The target is a HAD-superfamily hydrolase, subfamily IA, from an unclassified Microgenomates group, and the sequence shown may be one domain of it. HAD hydrolases are a large enzyme family that includes many phosphatases.

Target sequence: MINAVIFDFDGVIADSLGVALQTVNQFLRYWRKKPLTKDFIRAHDLEVVFHNYGTNRIQELILFLQIRSSIRKNLARISIHEHIYPIMTSMARTNALSILTWNSPNNVLDFLRIHHLHNYFVAVHGNFLMFNKEKGINDLVNKENLRKECVVYIGDEPRDVRAAKKAGVKSIAVDWGYSDRQLLEKAFPDAIASNSEQLLDLIAKI

The binder sat on a surface built from several parts of the target. One helix supplied Leu61, Ile62 and Leu65, with Arg72 and Lys73 near its end. Another stretch ran from Pro105 through Leu109 to Arg113. Between Ala123 and Asn127 lay an exposed strand edge, with Lys143 and Glu144 close by.

The starting binder was a small protein of 71 residues. Its first helix lay along Ile62 and Leu65, its short strand (Lys26 to Ile28) paired with the target's strand edge, and its second helix reached Leu109 and Arg113.

Starting design: MLELVPLKFLDNVESDDDDVDDDGSKYITVEEYEERRKRGRRRATPAEFRKNPKLQRRFARLIRAALSDDR

The predicted pose of the binder on its target:
Amino acid sequence: MINAVIFDFDGVIADSLGVALQTVNQFLRYWRKKPLTKDFIRAHDLEVVFHNYGTNRIQELILFLQIRSSIRKNLARISIHEHIYPIMTSMARTNALSILTWNSPNNVLDFLRIHHLHNYFVAVHGNFLMFNKEKGINDLVNKENLRKECVVYIGDEPRDVRAAKKAGVKSIAVDWGYSDRQLLEKAFPDAIASNSEQLLDLIAKI
Amino acid sequence: MLELVPLKFLDNVESDDDDVDDDGSKYITVEEYEERRKRGRRRATPAEFRKNPKLQRRFARLIRAALSDDR
């Protein structure tokens, strides 16, 4: 039975794709490359997109840091995905809630406080760089003394599903974030939710 | 690394980032967040960065983690 839920932040809780895309397209403009659209990003694995664009590792670091800075500067303009508010009270009654994210814990907690959600959560584990989500899940499980069979990870991208599998925890993907449903299906999550009612039902049954 | 840090990267180095793990990650409870918010948080200035080896090591770990992504 699930009693702990770990959320990704960007694309699951925070509707931040627009700000992230704006930052990416500002960089592409300076490099004289075509801008990306939300539909393109949602239909393609972000790892593949960056590699196919020919960016080197330093450019990726610069872009990553600028995306974080841009989200921090625009916290007041970023909304919560509408599916999140209805589920927090119900979910927090039976589950310890935590966040695992690329984003800085201070950004995430400032955002949650603005939206009156921070007290639903136990903790935020963040600041990790790409490809460390498996370790981040394991660290959270240890720090919070969780049992992996009772943990579900909620993500919005194929890499979230892969990280959950590697860490040995269940995964539910939500299709309202950075990746569309077809892309998520290719990663074989344990389930996919499209709204708050489906997410709550899946957590109770998985 | 000291003399090569562009000012725009300091937006990502906070003056109170003492609890960073070896991999550059940070775990913070909501209770700890509230205590730190009462103290006030701010970003490191260039002068603070040049004077503070802890901030320099945090930034160096961030760079190394970003450049070593095959783990």
């Amino acid at each position: 039975m699930i009693n702990a839920v770990i959320f990704d932040f960007d694309g699951v809780i925070a509707d931040s794709l627009g700000v992230a895309l704006q930052t990416v397209n500002q960089f592409l403009r300076y490099w004289r490359k075509k801008p990306l659209t939300k539909d393109f990003i949602r239909a393609h694995d972000l790892e593949v997109v960056f590699h196919n664009y020919g960016t080197n590792r330093i450019q990726e670091l610069i872009l990553f840091l600028q995306i974080r800075s841009s989200i921090r500067k625009n916290l007041a303009r970023i909304s919560i995905h509408e599916h999140i508010y209805p589920i927090m009270t119900s979910m927090a009654r039976t589950n310890a809630l935590s966040i695992l994210t690329w984003n800085s814990p201070n950004n995430v907690l400032d955002f949650l406080r603005i939206h009156h959600l921070h007290n639903y959560f136990v903790a935020v584990h963040g600041n990790f760089l790409m490809f460390n989500k498996e370790k981040g899940i394991n660290d959270l499980v240890n720090k919070e003394n969780l049992r992996k069979e009772c943990v579900v990870y909620i993500g919005d991208e194929p890499r979230d599903v892969r990280a959950a599998k590697k860490a040995g925890v269940k995964s539910i993907a939500v299709d309202w974030g950075y990746s569309d449903r077809q892309l998520l299906e290719k990663a074989f999550p344990d389930a996919i939710a499209s709204n708050s009612e489906q997410l709550l039902d899946l957590i109770a049954k998985i | 690394m000291l003399e090569l840090v562009p000012l725009k990267f300091l937006d990502n180095v906070e003056s109170d980032d003492d609890d960073v793990d070896d991999d550059g990650s940070k775990y913070i409870t909501v209770e700890e967040y509230e205590e730190r918010r009462k103290r006030g948080r701010r970003r490191a200035t260039p002068a603070e960065f040049r004077k503070n080896p802890k901030l320099q090591r945090r930034f160096a770990r961030l760079i190394r983690a970003a450049l070593s992504d095959d783990r």

Structures and binding changes alike were computed by a model that judges predicted interfaces; nothing here was measured.

### F9R

Changing Phe9 to Arg in the binder's first helix was predicted to be harmless, with no real gain or loss, so the starting design stayed the best design so far. Phe9 had rested against the target's Ile62 and Leu65, while Arg9 held no steady contact. The whole pose also shifted, so the contacts alone don't explain the even result.

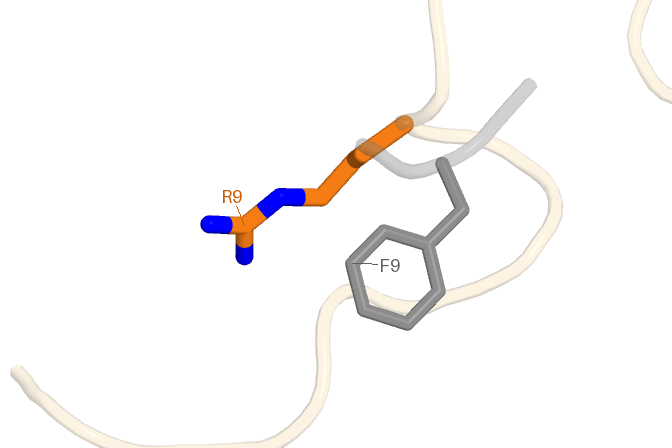
Close-up of F9R, with the old side chain in gray and the new one in orange; no target residue is close enough to be drawn. Each close-up shows one of several predicted models, with close polar atoms joined by dashes; the discussion ignores those that don't recur across predictions.

### Y33A

This change cut Tyr33, in the binder's second helix, back to Ala, and predicted binding was about the same. The best design so far was kept. Tyr33 had packed against the target's Leu109 and Arg113 and hydrogen-bonded to Asp110; Ala33 touched only Leu109. Those lost contacts probably carried little weight in this design.

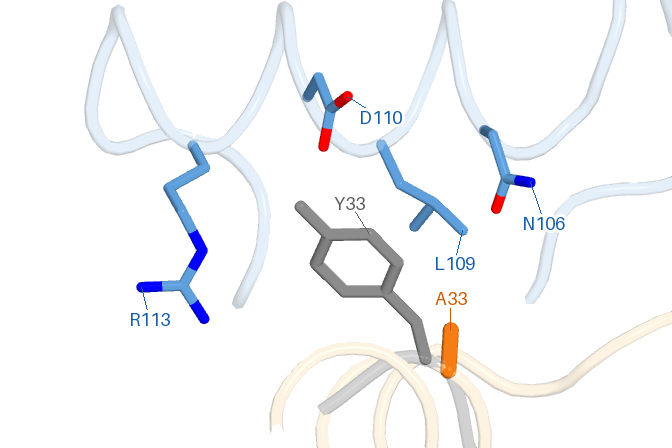
Close-up of Y33A, with the target's Asn106, Leu109, Asp110 and Arg113.

### K26Q

Lys26, in the binder's strand, became Gln. The variant was predicted to bind better and became the best design so far. Both residues lay on the target's Pro105 and kept the backbone pairing with Gly126. Lys26 had a second backbone hydrogen bond, to His125; Gln26 instead had a hydrogen bond to Asn127. Losing the positive charge may have suited this spot.

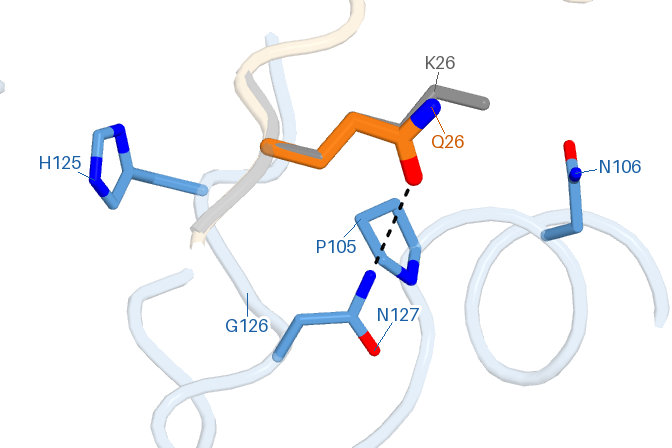
Close-up of K26Q, with the target's Pro105, Asn106, His125, Gly126 and Asn127.

### Q26M

With Met at the same strand position, predicted binding hardly moved, and Gln26 stayed. Met26 gave up the hydrogen bond to the target's Asn127 but kept Pro105 and the Gly126 pairing, and regained the backbone bond to His125. Since Met matched Gln, the Asn127 bond was probably not decisive; what the two share is an uncharged side chain.

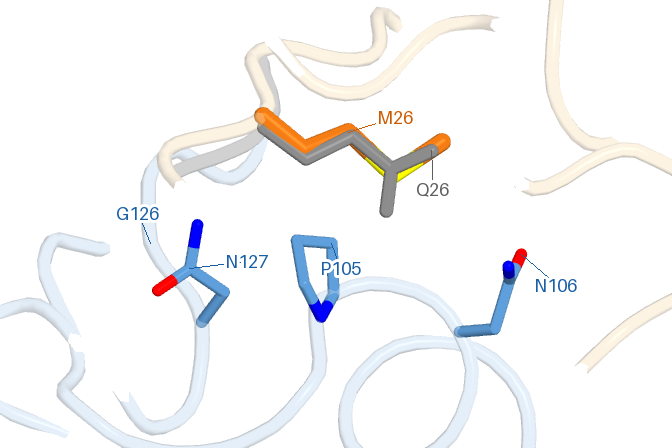
Close-up of Q26M, with the target's Pro105, Asn106, Gly126 and Asn127.

### R43A/L62I

Two changes were made together, Arg43 to Ala in a loop and Leu62 to Ile in the binder's last helix. The pair was predicted to be harmless and was not carried forward. Arg43 had lain against the target's Arg72, a neighbor of like charge, and Ala43 left that contact empty. Ile62 met Leu129 more lightly than Leu62 had. Any separate effects could have canceled out.

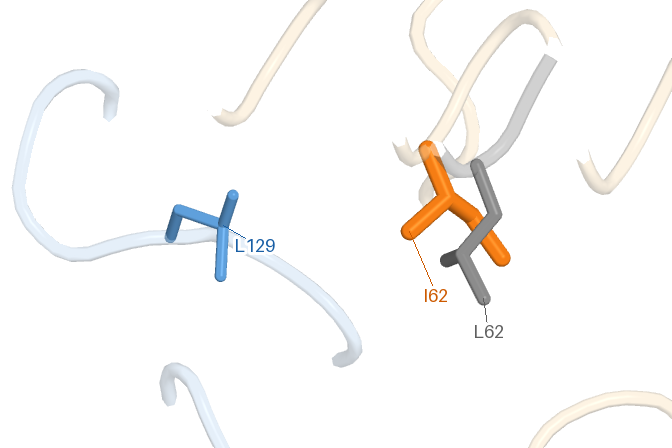
Close-up of L62I, with the target's Leu129.

### E32Q/E48D

Glu32 became Gln in the second helix, and Glu48 became Asp in the third. Together they were predicted to be helpful, and this variant became the best design so far. None of the four side chains touched the target. Elsewhere, the binder's Met1 and Val5 gained contacts with the target's Ile62, while Phe9 lost Leu65. The contacts don't show which change mattered, or why.

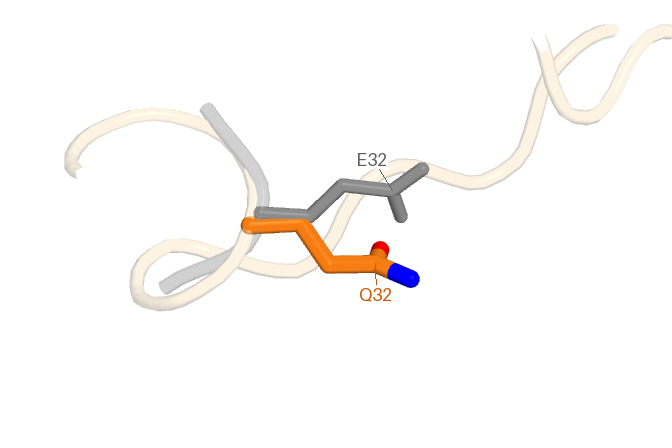
Close-up of E32Q; no target residue is close enough to be drawn.

### Y27D

Tyr27, in the middle of the binder's strand, was changed to Asp, and the variant was predicted to bind far worse. It was dropped. Tyr27 had packed against the target's Ala123, His125, Lys143 and Glu144, with a hydrogen bond to Glu144. For Asp27 the model could not settle on a reliable position. A likely reason is that a short acid loses the packing and meets Glu144, another acid.

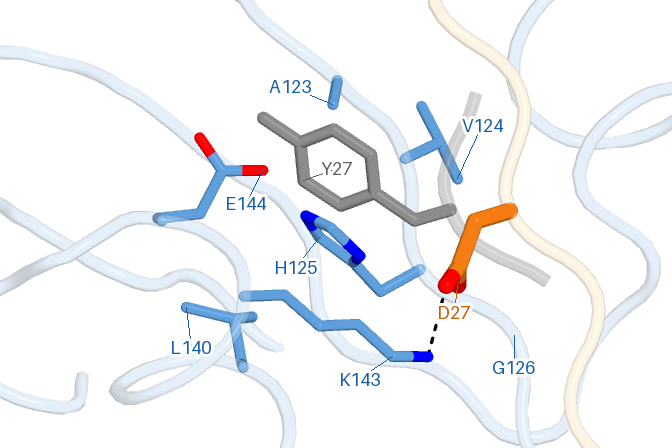
Close-up of Y27D, with the target's Ala123, Val124, His125, Gly126, Leu140, Lys143 and Glu144.

### L2N/V30H

Here Leu2, in the first helix, became Asn, and Val30, at the start of the second, became His. The pair was predicted to be very harmful, and the best design so far stood. Leu2 had only grazed the target's Ile58 and Ile62. Val30 had packed on His118 and Phe121 and paired through its backbone with Val122; His30 turned to His118 and Asn119 instead. Losing greasy side chains may have hurt, but the two changes weren't separated.

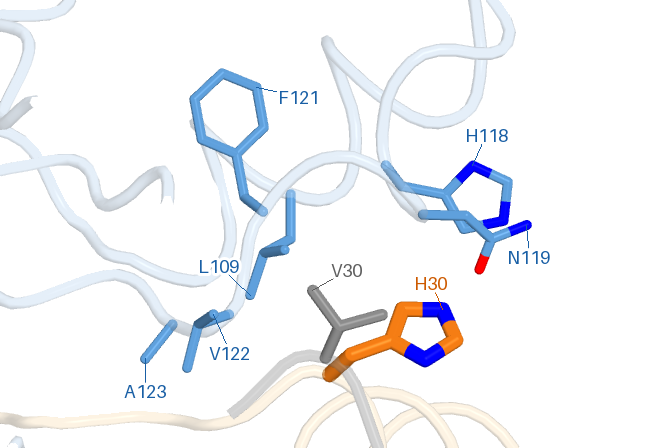
Close-up of V30H, with the target's Leu109, His118, Asn119, Phe121, Val122 and Ala123.

### G24T

Gly24, in the loop just before the strand, was replaced by Thr, and predicted binding became far worse. Gly24 was retained. It had made only a glancing contact with the target's Asn127, and Thr24 could not be placed reliably. Thr is bulkier and less flexible in its backbone than Gly, which may have upset the loop leading into the strand.

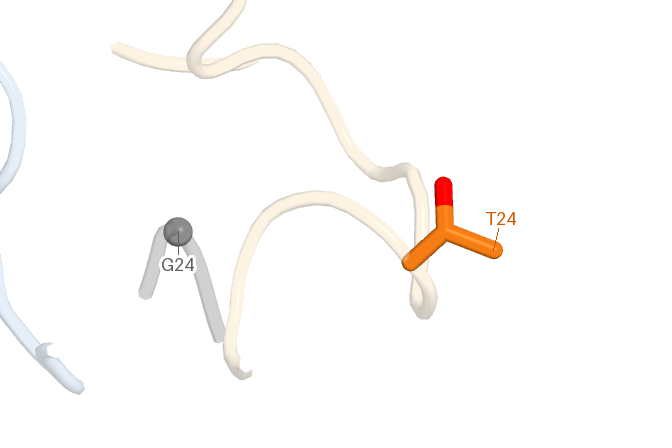
Close-up of G24T, laid onto the earlier design's pose; no target residue is close enough to be drawn.

### Q26F/I28E

Two strand positions changed at once, Gln26 to Phe and Ile28 to Glu. The variant was predicted to bind far worse and went no further. Gln26 had lain on the target's Pro105, and Ile28 on Pro105 and Leu109; both had paired with the strand edge through their backbones. Neither new side chain had a trustworthy position. A charged Glu suits the greasy Pro105 and Leu109 poorly, though Phe26 may share the blame.

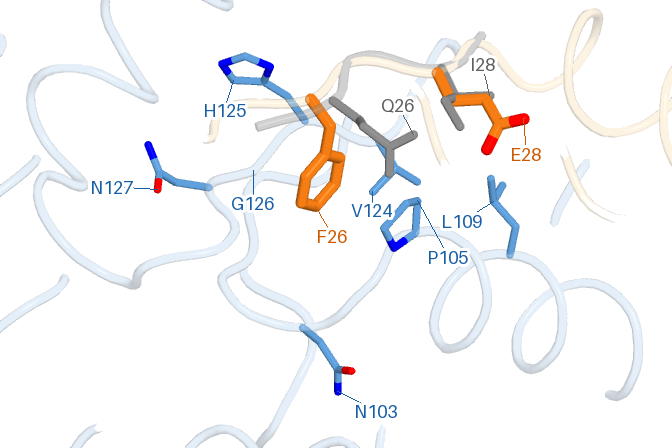
Close-up of Q26F/I28E, with the target's Asn103, Pro105, Leu109, Val124, His125, Gly126 and Asn127.

### L62P

Leu62, in the last helix, was changed to Pro, and this was predicted to be harmful. The best design so far did not change. Leu62 had packed against the target's Leu61, Leu65 and Leu129, of which Pro62 kept only Leu129. Met1 and Val5 also lost their contacts with Ile62. Proline fits badly inside a helix, which may be the cause.

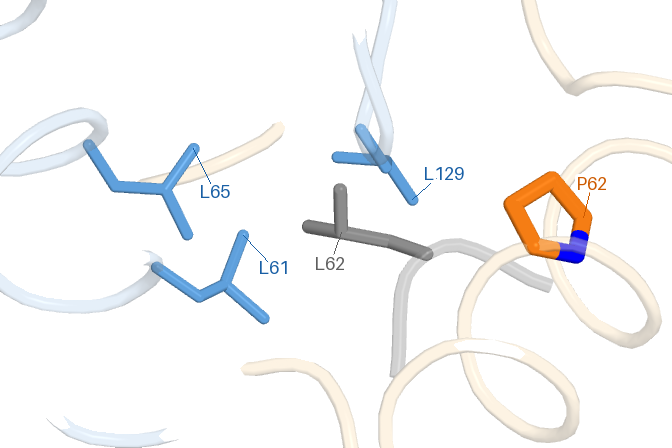
Close-up of L62P, with the target's Leu61, Leu65 and Leu129.

### N12A/A47S

Asn12, near the end of the first helix, became Ala, and Ala47, in the third helix, became Ser. Together they were predicted to bind worse, so neither was adopted. Asn12 had packed on the target's Arg68 and hydrogen-bonded to Asn107, whereas Ala12 only packed on Leu65. Position 47 had no target contact before or after. The lost polar contact may have cost binding, but the changes came as a pair.

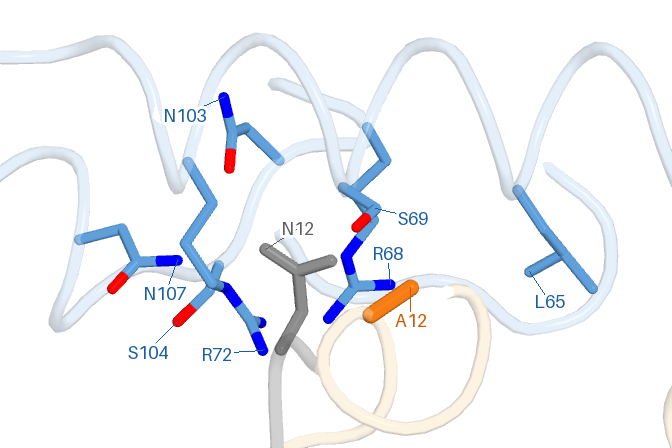
Close-up of N12A, with the target's Leu65, Arg68, Ser69, Arg72, Asn103, Ser104 and Asn107.

### K8L

Lys8, on the first helix, was changed to Leu. This was predicted to be helpful, and Leu8 was carried forward. Lys8 had lain over the target's Leu65 and Gln66 with the like-charged Lys73 nearby. Leu8 kept the first two and added Ile62. A greasy side chain probably suits this patch better than a second positive charge.

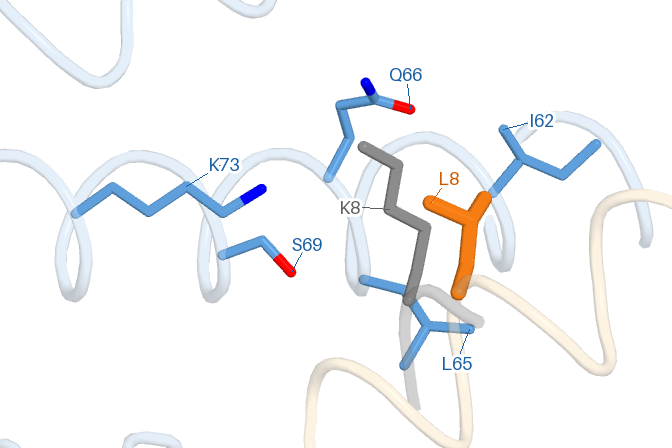
Close-up of K8L, with the target's Ile62, Leu65, Gln66, Ser69 and Lys73.

### P6L/Y27R

Pro6, in the first helix, became Leu, while Tyr27 in the strand became Arg. The pair was predicted to bind better and became the best design so far. Position 6 touched nothing on the target either way. Arg27 kept the packing on Ala123, His125 and Lys143, and formed a salt bridge with Glu144 where Tyr27 had a hydrogen bond. That opposite charge may have helped, though Leu6 can't be ruled out.

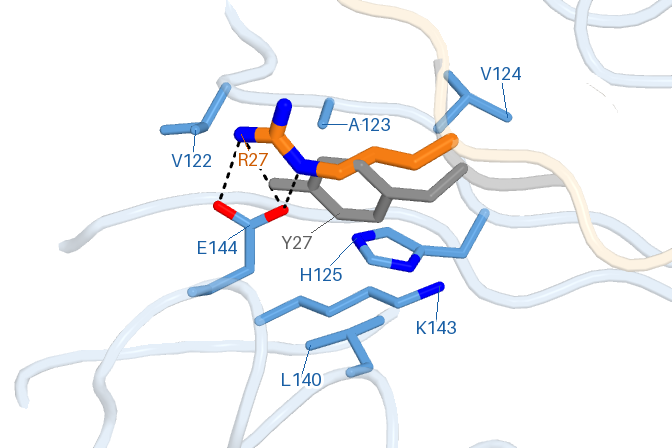
Close-up of Y27R, with the target's Val122, Ala123, Val124, His125, Leu140, Lys143 and Glu144.

### V5A

Trimming Val5, in the first helix, to Ala was predicted to be harmless, and Val5 was kept. Val5 had packed on the target's Leu61 and Ile62, while Ala5 only brushed Ile62 and Leu65. The smaller side chain seems to have been enough here.

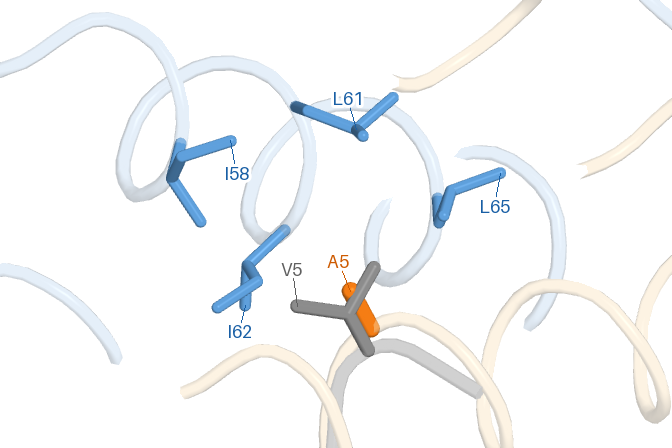
Close-up of V5A, with the target's Ile58, Leu61, Ile62 and Leu65.

### Final design

The best design overall was the P6L/Y27R variant, which also carried K26Q, E32Q/E48D and K8L. It was predicted to bind far better than the starting design, with a confidently modeled interface.

Final design: MLELVLLLFLDNVESDDDDVDDDGSQRITVEQYEERRKRGRRRATPADFRKNPKLQRRFARLIRAALSDDR

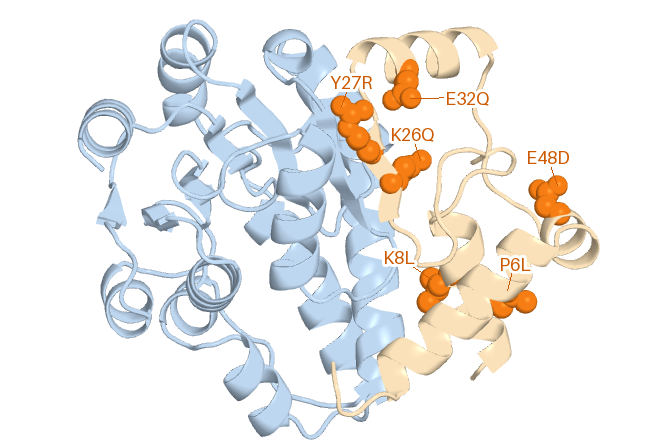
The whole final complex, with the target in pale blue, the binder in pale orange, and the side chains that differ from the start as orange spheres.

### What this target wants from a binder

The predictions favor a strand laid along the target's edge from Val124 to Gly126. Position 27 should reach Glu144 without repeating its charge: Tyr worked, Arg came out ahead alongside P6L, and Asp failed badly. Position 26 did better uncharged, as Gln or Met, than as Lys. Ile28 is best left greasy over Pro105 and Leu109, and Gly24 left as it is, although the Ile28 evidence comes from a double change.

On the first helix, the predictions favor a greasy residue at position 8 against Ile62 and Leu65. Position 5 tolerated Ala. Asn12 looks worth keeping for its polar contacts, and Val30, at the start of the second helix, for its packing, but both were tested only in pairs. In the last helix, Leu62 should not become Pro; Ile was tolerated alongside R43A.

The main things to avoid are an acid facing Glu144, proline within the last helix, and bulk at Gly24. The gain from E32Q/E48D, away from the interface, remains unexplained.